Substitutions in a minibinder against a bacterial M14 peptidase

The target is bacterial Peptidase M14: MATAWVDVADNAVKIGLGSLLTILGGGLTLKLTQKHELKKEAAVQGLKDKEIKTKRYVEFLTLSQSLMQKYLYEQCEANNDDYLAYLRIHNEITITSGLAIRKAAFKLQFDVSTFIFYNKIHDTELINALRDKARNSVSMFQAIVNEEICNGKFGTASQ

The starting binder is: VIKIIKFLLKIEEKLYPFLAPASSDYGDDDDDDDVDDFTDFLMDILFILDEIMFFLLRILVRRR

Co-folded model of the target and the binder:
């Protein structure tokens, strides 16, 4: 009984990954066709909020990297005050940002949390991979936020 | 379990470059709405992979 569940999960993951790759191709075509109706009307009202949002984005990035550094050699607990502050800024970004930013912020918060909660497992290679994944999410969030800030638009590709 | 987690991490690493070119490098003009849709779909795929990994990590740490 010890490993049968792991074997089932292993097979399911392999089958699921093949299906995901197929869905990627088909889903990209469908998604491109269905997204023409996005609105692009809030640019003027958002200019002041854009400056405030930029400061929030920088703060979120700074906290993400700070947590990864602080908890490099010790495991974080969910009730630590600095982690709760991190969740608070993530919530602020989530309720004030468009869908693309919300997804990137959630992925970054998820990857940072996974690393700092599981950095004591008995596999150094896995720990390093989790850290690299979190660092990639930082870079991805930076790129997405930079694109919206430099183009002067939020959540719309009206240029 | 560990092998599955590492396999999923490799797949995400291979998907990451498709997210990096979000801006138009075709020219200076920003007439490419397809990039945002493509990025959204890839993010959804990454979220699914992340949830599977997290579930496997919990099994790894809290197995009985």

All structures and binding outcomes here are computed predictions, and none has been measured.

The first mutant combines G27Y, R58K and R64Q in the binder. G27 and R64 are loop residues without steady target contacts, and R58, in helix 2, grazes the target's Y118. The result is a predicted gain, so this becomes the parent sequence. The pose shifts and Q64 settles against the target's H122, while Y27 stays free and K58 still only grazes Y118. The new contact may help, but no substitution is tested alone.

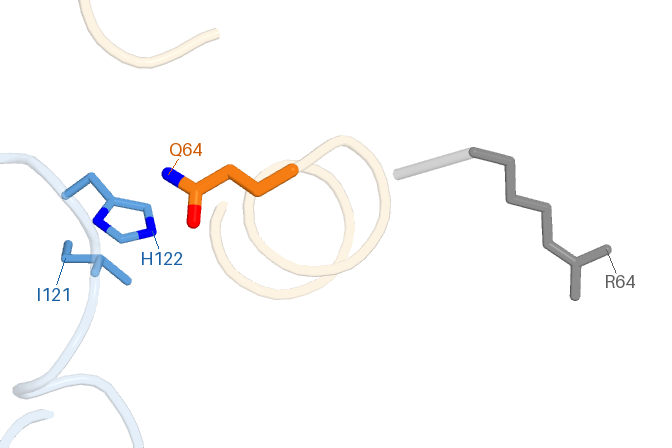
R64Q near target I121 and H122, with the old side chain gray, the new one orange and target residues blue. Throughout, dashed lines are the polar contacts of just the one model drawn; the text goes by what most predictions agree on, which may be fewer bonds.

I2K changes a helix 1 residue that just brushes the target's D123. The mutant scores about level with the parent sequence, which stays. K2 forms a salt bridge with D123, but an exposed ion pair competes with water and may add little.

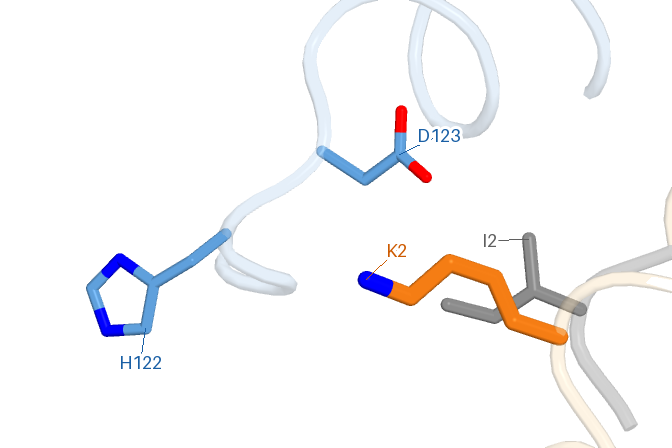
I2K near target H122 and D123.

K6D and Y16R both fall in helix 1. K6 forms salt bridges with the target's D123 and E125 and lies against L126, while Y16 touches target K107 and N136 and hydrogen bonds to S137. The predicted loss is large, and no reliable pose emerges. Aspartate would face acidic residues and arginine would approach a lysine, so either could introduce repulsion.

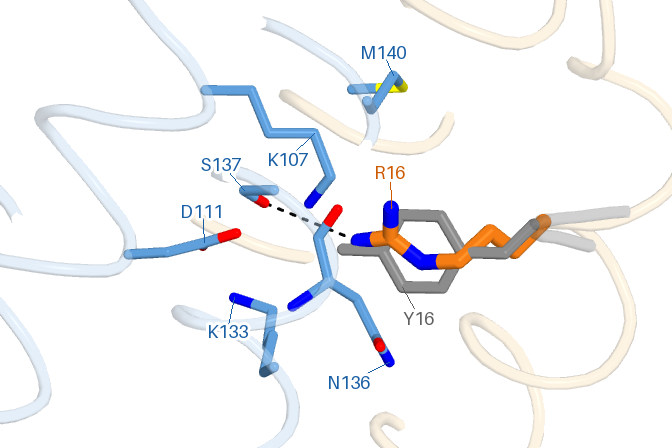
Y16R near target K107, N136, S137 and M140.

Next come I5E and L57F. I5 in helix 1 rests on the target's L126, and L57 in helix 2 on its Y118 and L130. This mutant is expected to be a much weaker binder, and its placement is uncertain. Glutamate puts a charge against a hydrophobic surface, and phenylalanine may be too bulky, though their effects cannot be separated.

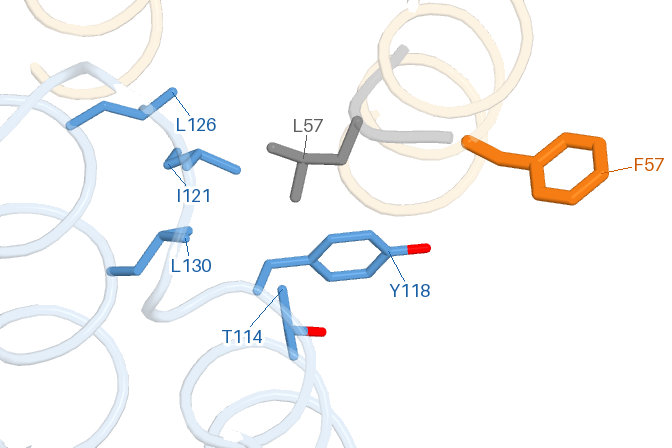
L57F near target Y118, I121, L126 and L130.

K6Y with K58Q replaces the lysine paired with target D123 and E125 and the one grazing target Y118. It scores below the parent sequence and has no dependable pose. Both substitutions tried at position 6 remove its positive charge, which suggests the salt bridges matter, although each comes with a second change.

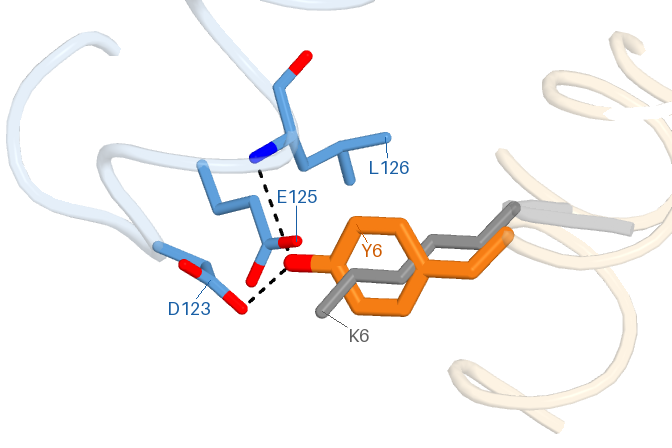
K6Y near target D123, E125 and L126.

D28H alters a loop residue with no steady contact, and M43F a helix 2 residue lying against the target's K103, K107 and M140. Together they give a predicted gain and are carried forward. F43 keeps those neighbors and also reaches target A104 and I144, whereas H28 only skims E147. The ring plausibly fills this largely nonpolar patch better, though H28 may contribute.

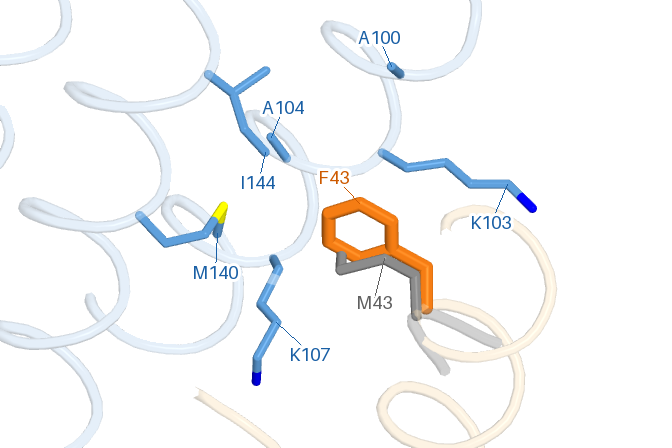
M43F near target K103, A104, K107, M140 and I144.

D50Y and L57Y put tyrosines into helix 2. D50 bridges the target's K107 and K133 and touches F110, with the like-charged D111 nearby, while L57 sits on target Y118 and L130. The mutant scores far below the parent sequence, with no convincing pose. Lost salt bridges could explain this, as could crowding at 57, where both aromatic replacements appear in poorly scoring mutants.

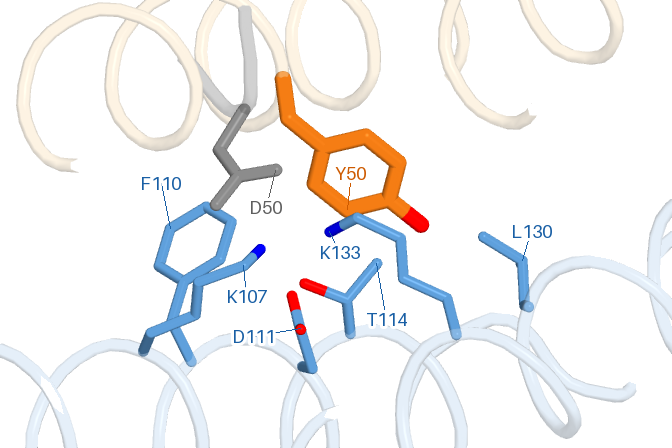
D50Y near target K107, F110, D111 and K133.

V61L enlarges a helix 2 residue that rests on the target's Y118. It is expected to be a stronger binder and becomes the parent sequence. L61 touches target K120 as well as Y118, probably because leucine reaches farther. Elsewhere, binder V35 meets target L99 and A100 and binder K58 settles on Y118, while contacts with target L126, L130 and I144 drop away, so the benefit may not be purely local.

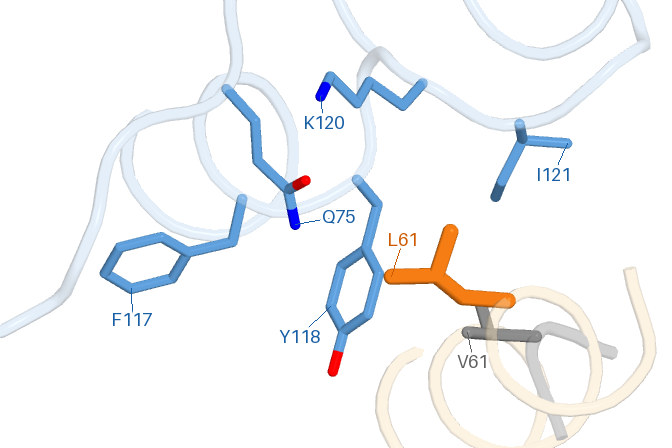
V61L near target Y118, K120 and I121.

E51F and K58H replace helix 2 residues lying against the target's F110 and Y118, respectively. A predicted loss follows. H58 hydrogen bonds to Y118, but F51 hardly reaches F110, and binder L61 loses target K120. The extra hydrogen bond apparently does not offset the other changes, and placing one ring near another does not ensure that they stack.

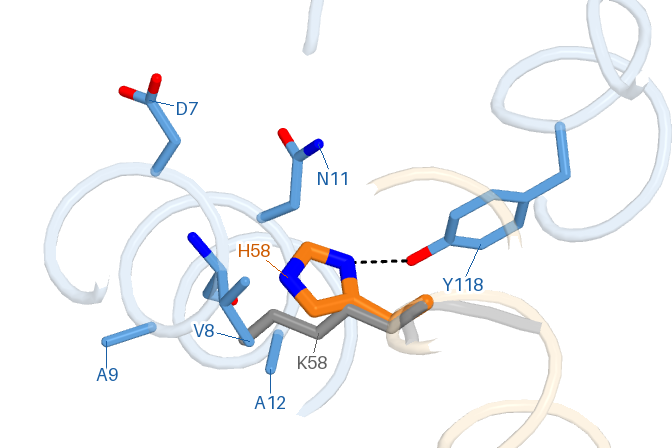
K58H near target Y118 and residues including D7, V8 and N11.

L9Y swaps a helix 1 leucine that leans on the target's K133. On its own, it produces a large predicted loss. Y9 touches target A129 and K133, but binder F54 loses target T114, and binder L61 and Q64 lose their contacts with target K120. The larger ring may be nudging helix 2 out of position.

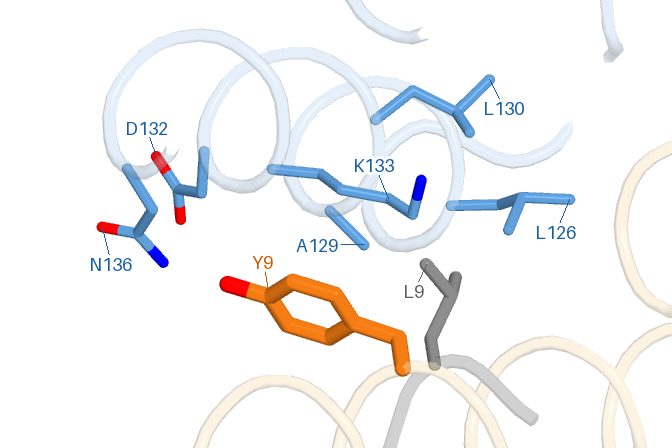
L9Y near target A129, L130 and K133.

D50G removes the side chain that bridges target K107 and K133. The mutant is expected to be a far weaker binder and cannot be placed reliably. This isolates D50 as important. The lost charge pairing is a likely cause, although glycine also destabilizes helices.

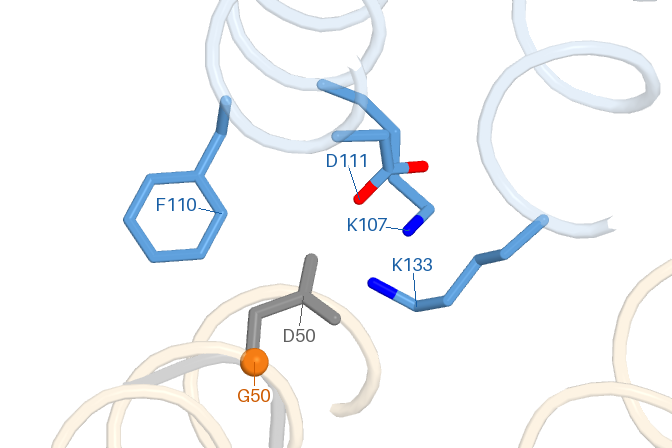
D50G near target K107, F110, D111 and K133.

D44A, F47K and L60E all sit in helix 2. D44 pairs with the target's K103, F47 lies across its K103, F106 and K107, and L60 touches its I121. The predicted outcome is essentially unchanged, and the parent sequence stays. A44 loses the salt bridge, K47 retains only F106, and E60 still touches I121. These positions seem tolerant, though added contacts from binder I2 and K6 could mask a cost.

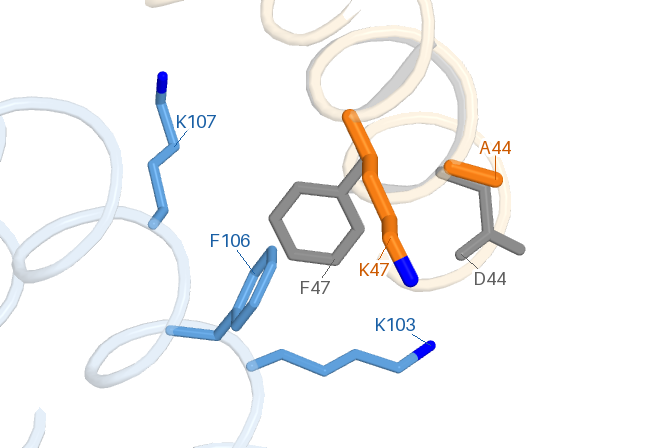
F47K and D44A near target K103, F106 and K107.

Another mutant carries I2F, E51D and Q64A. I2 brushes target D123, E51 touches target F110, and Q64 now hydrogen bonds to the backbone of target K120 and H122 while resting on I121 and H122. It scores far below the parent sequence and lacks a trustworthy pose. Alanine cannot make those side-chain hydrogen bonds, but the shorter acid at 51 or the ring at 2 could also be responsible.

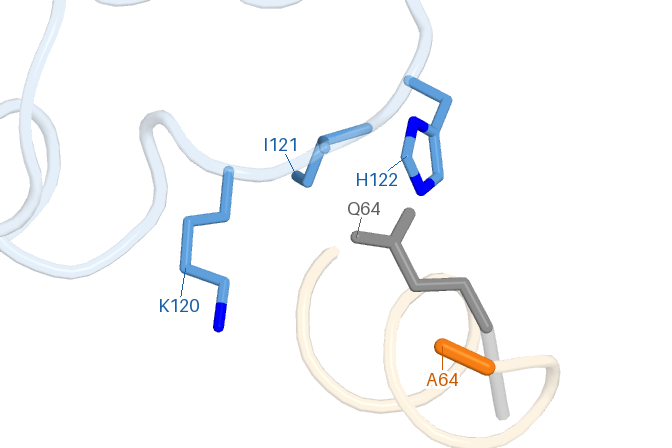
Q64A near target K120, I121 and H122.

D30I changes a loop residue with no steady contact, while D50K reverses the charge between target K107 and K133. The pair brings a large predicted loss and no settled pose. Lysine would probably be repelled by both, despite the target's nearby D111, which fits the poor showing of every D50 replacement.

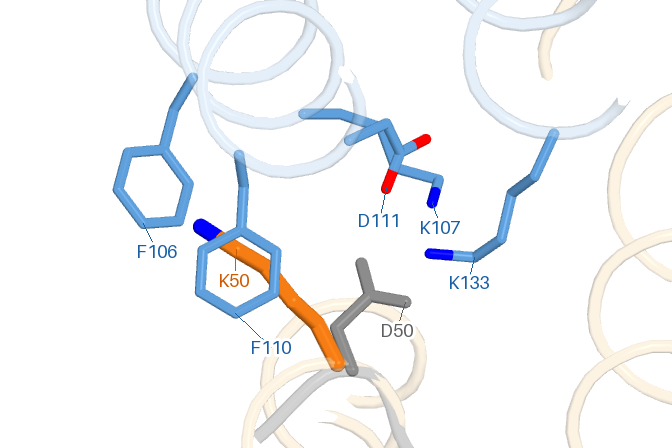
D50K near target K107, D111 and K133.

L9W and L61Y replace the leucine on target K133 and the one on target Y118 and K120. This mutant is expected to be a much weaker binder. W9 touches target D132 and K133, and Y61 hydrogen bonds to target Q75 while contacting Y118 and I121. The new contacts do not explain the drop, but the earlier L9Y result suggests that position 9 accommodates large rings poorly.

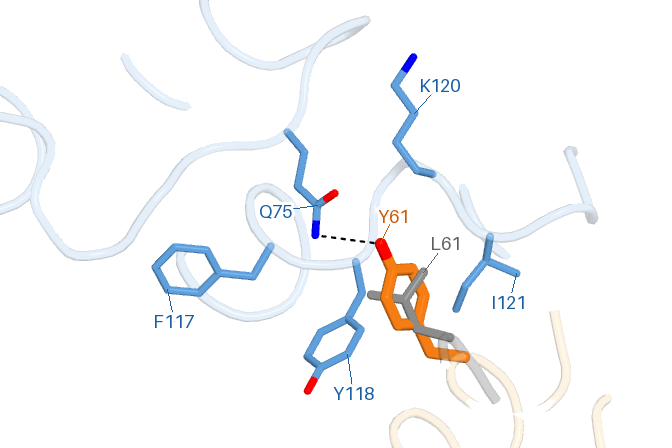
L61Y near target Q75, Y118, K120 and I121.

E12K is paired with Y27D. E12 in helix 1 forms salt bridges with the target's K107 and K133, and Y27 has no steady partner. The mutant falls far below the parent sequence in the prediction, with no clear pose. Charge reversal beside those lysines is the likelier cause, though Y27D also adds an acid to an already acidic loop.

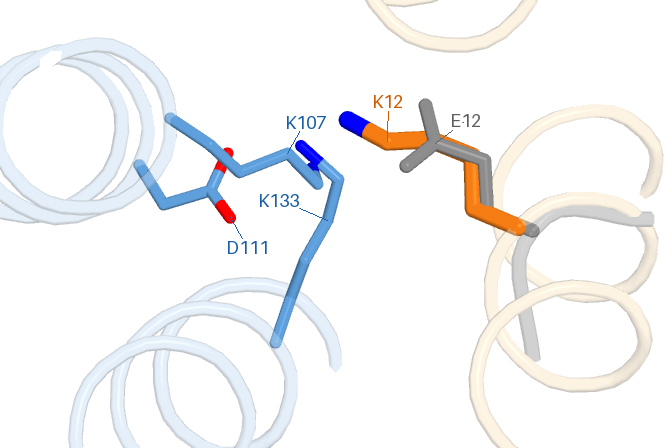
E12K near target K107, D111 and K133.

A20L changes a loop residue without steady contacts, and L60V shortens the helix 2 residue on target I121. This mutant scores above the parent sequence and replaces it. L20 reaches target M140 and V60 keeps I121, while binder K6, L9 and E12 pick up packing against target L126, L130 and K133, respectively. Extra hydrophobic coverage and a snugger helix 1 are plausible reasons, but neither substitution is isolated.

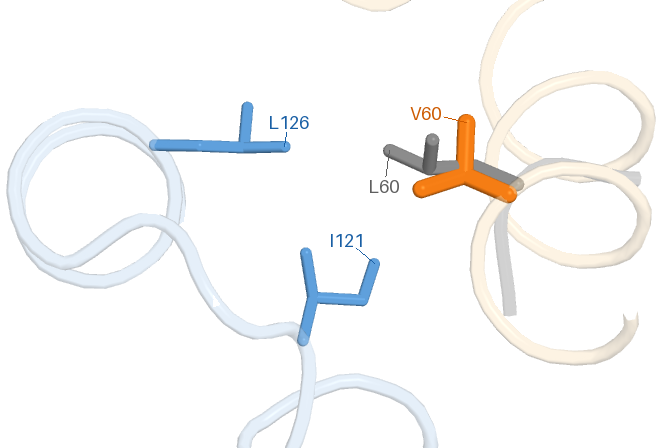
L60V near target I121 and L126.

S24M lengthens another loop residue with no steady contact. There is no appreciable predicted change, so the parent sequence is kept. M24 reaches the target's I144 and F154, but ordering a flexible side chain on a loop may cost as much as the contact returns.

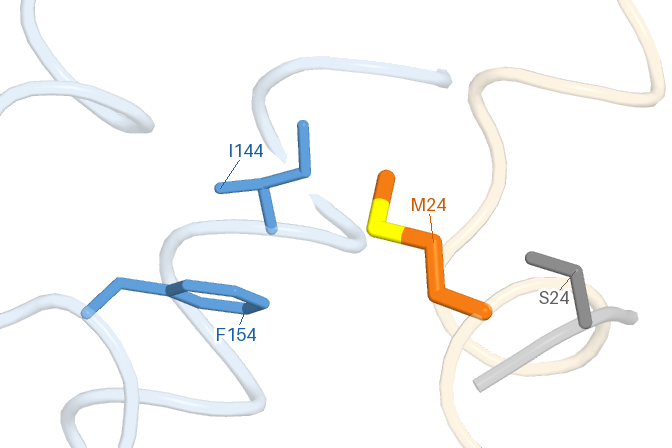
S24M near target I144 and F154.

F43M and V60L restore starting residues, replacing the ring on target K103, A104, K107 and M140 and the valine on target I121. The predicted loss is large. M43 misses A104 and L60 still touches I121, while binder L19, E51 and F54 lose target K107, F110 and T114, respectively. This agrees with a useful ring at 43, although position 60 again changes alongside it.

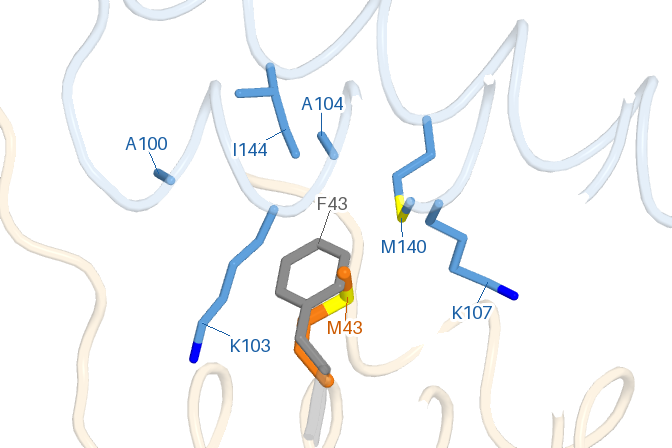
F43M near target K103, A104, K107 and M140.

The best design carries A20L, G27Y, D28H, M43F, R58K, L60V, V61L and R64Q. It scores far above the start and has a confidently predicted interface.

Its sequence is: VIKIIKFLLKIEEKLYPFLLPASSDYYHDDDDDDVDDFTDFLFDILFILDEIMFFLLKIVLRRQ

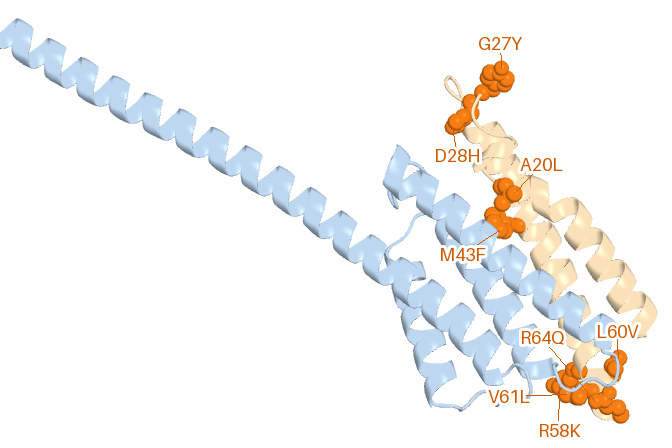
The final complex, with the target pale blue, the binder pale orange and side chains that differ from the start as orange spheres.

The predictions favor a binder that matches the target's charges and covers its hydrophobic patches with side chains of suitable size. Acids at binder positions 12 and 50 pair with target K107 and K133, with the clearest evidence for D50, and lysine at 6 suits target D123 and E125. Leucine is favored at 9, against target L130 and K133, and at 61, against target Y118 and I121.

With less direct support, the predictions also favor binder F43, Y16 and L20 around target M140, aliphatic side chains at 5 and 57 near target L126 and L130, and glutamine at 64 to hydrogen bond with the backbone of target K120 and H122. They argue against removing the acid at 50, reversing the charges at 6, 12 or 50, and putting large rings at 9 or probably 57. Extra peripheral contacts, such as those from binder positions 2 and 24, bring no clear predicted benefit.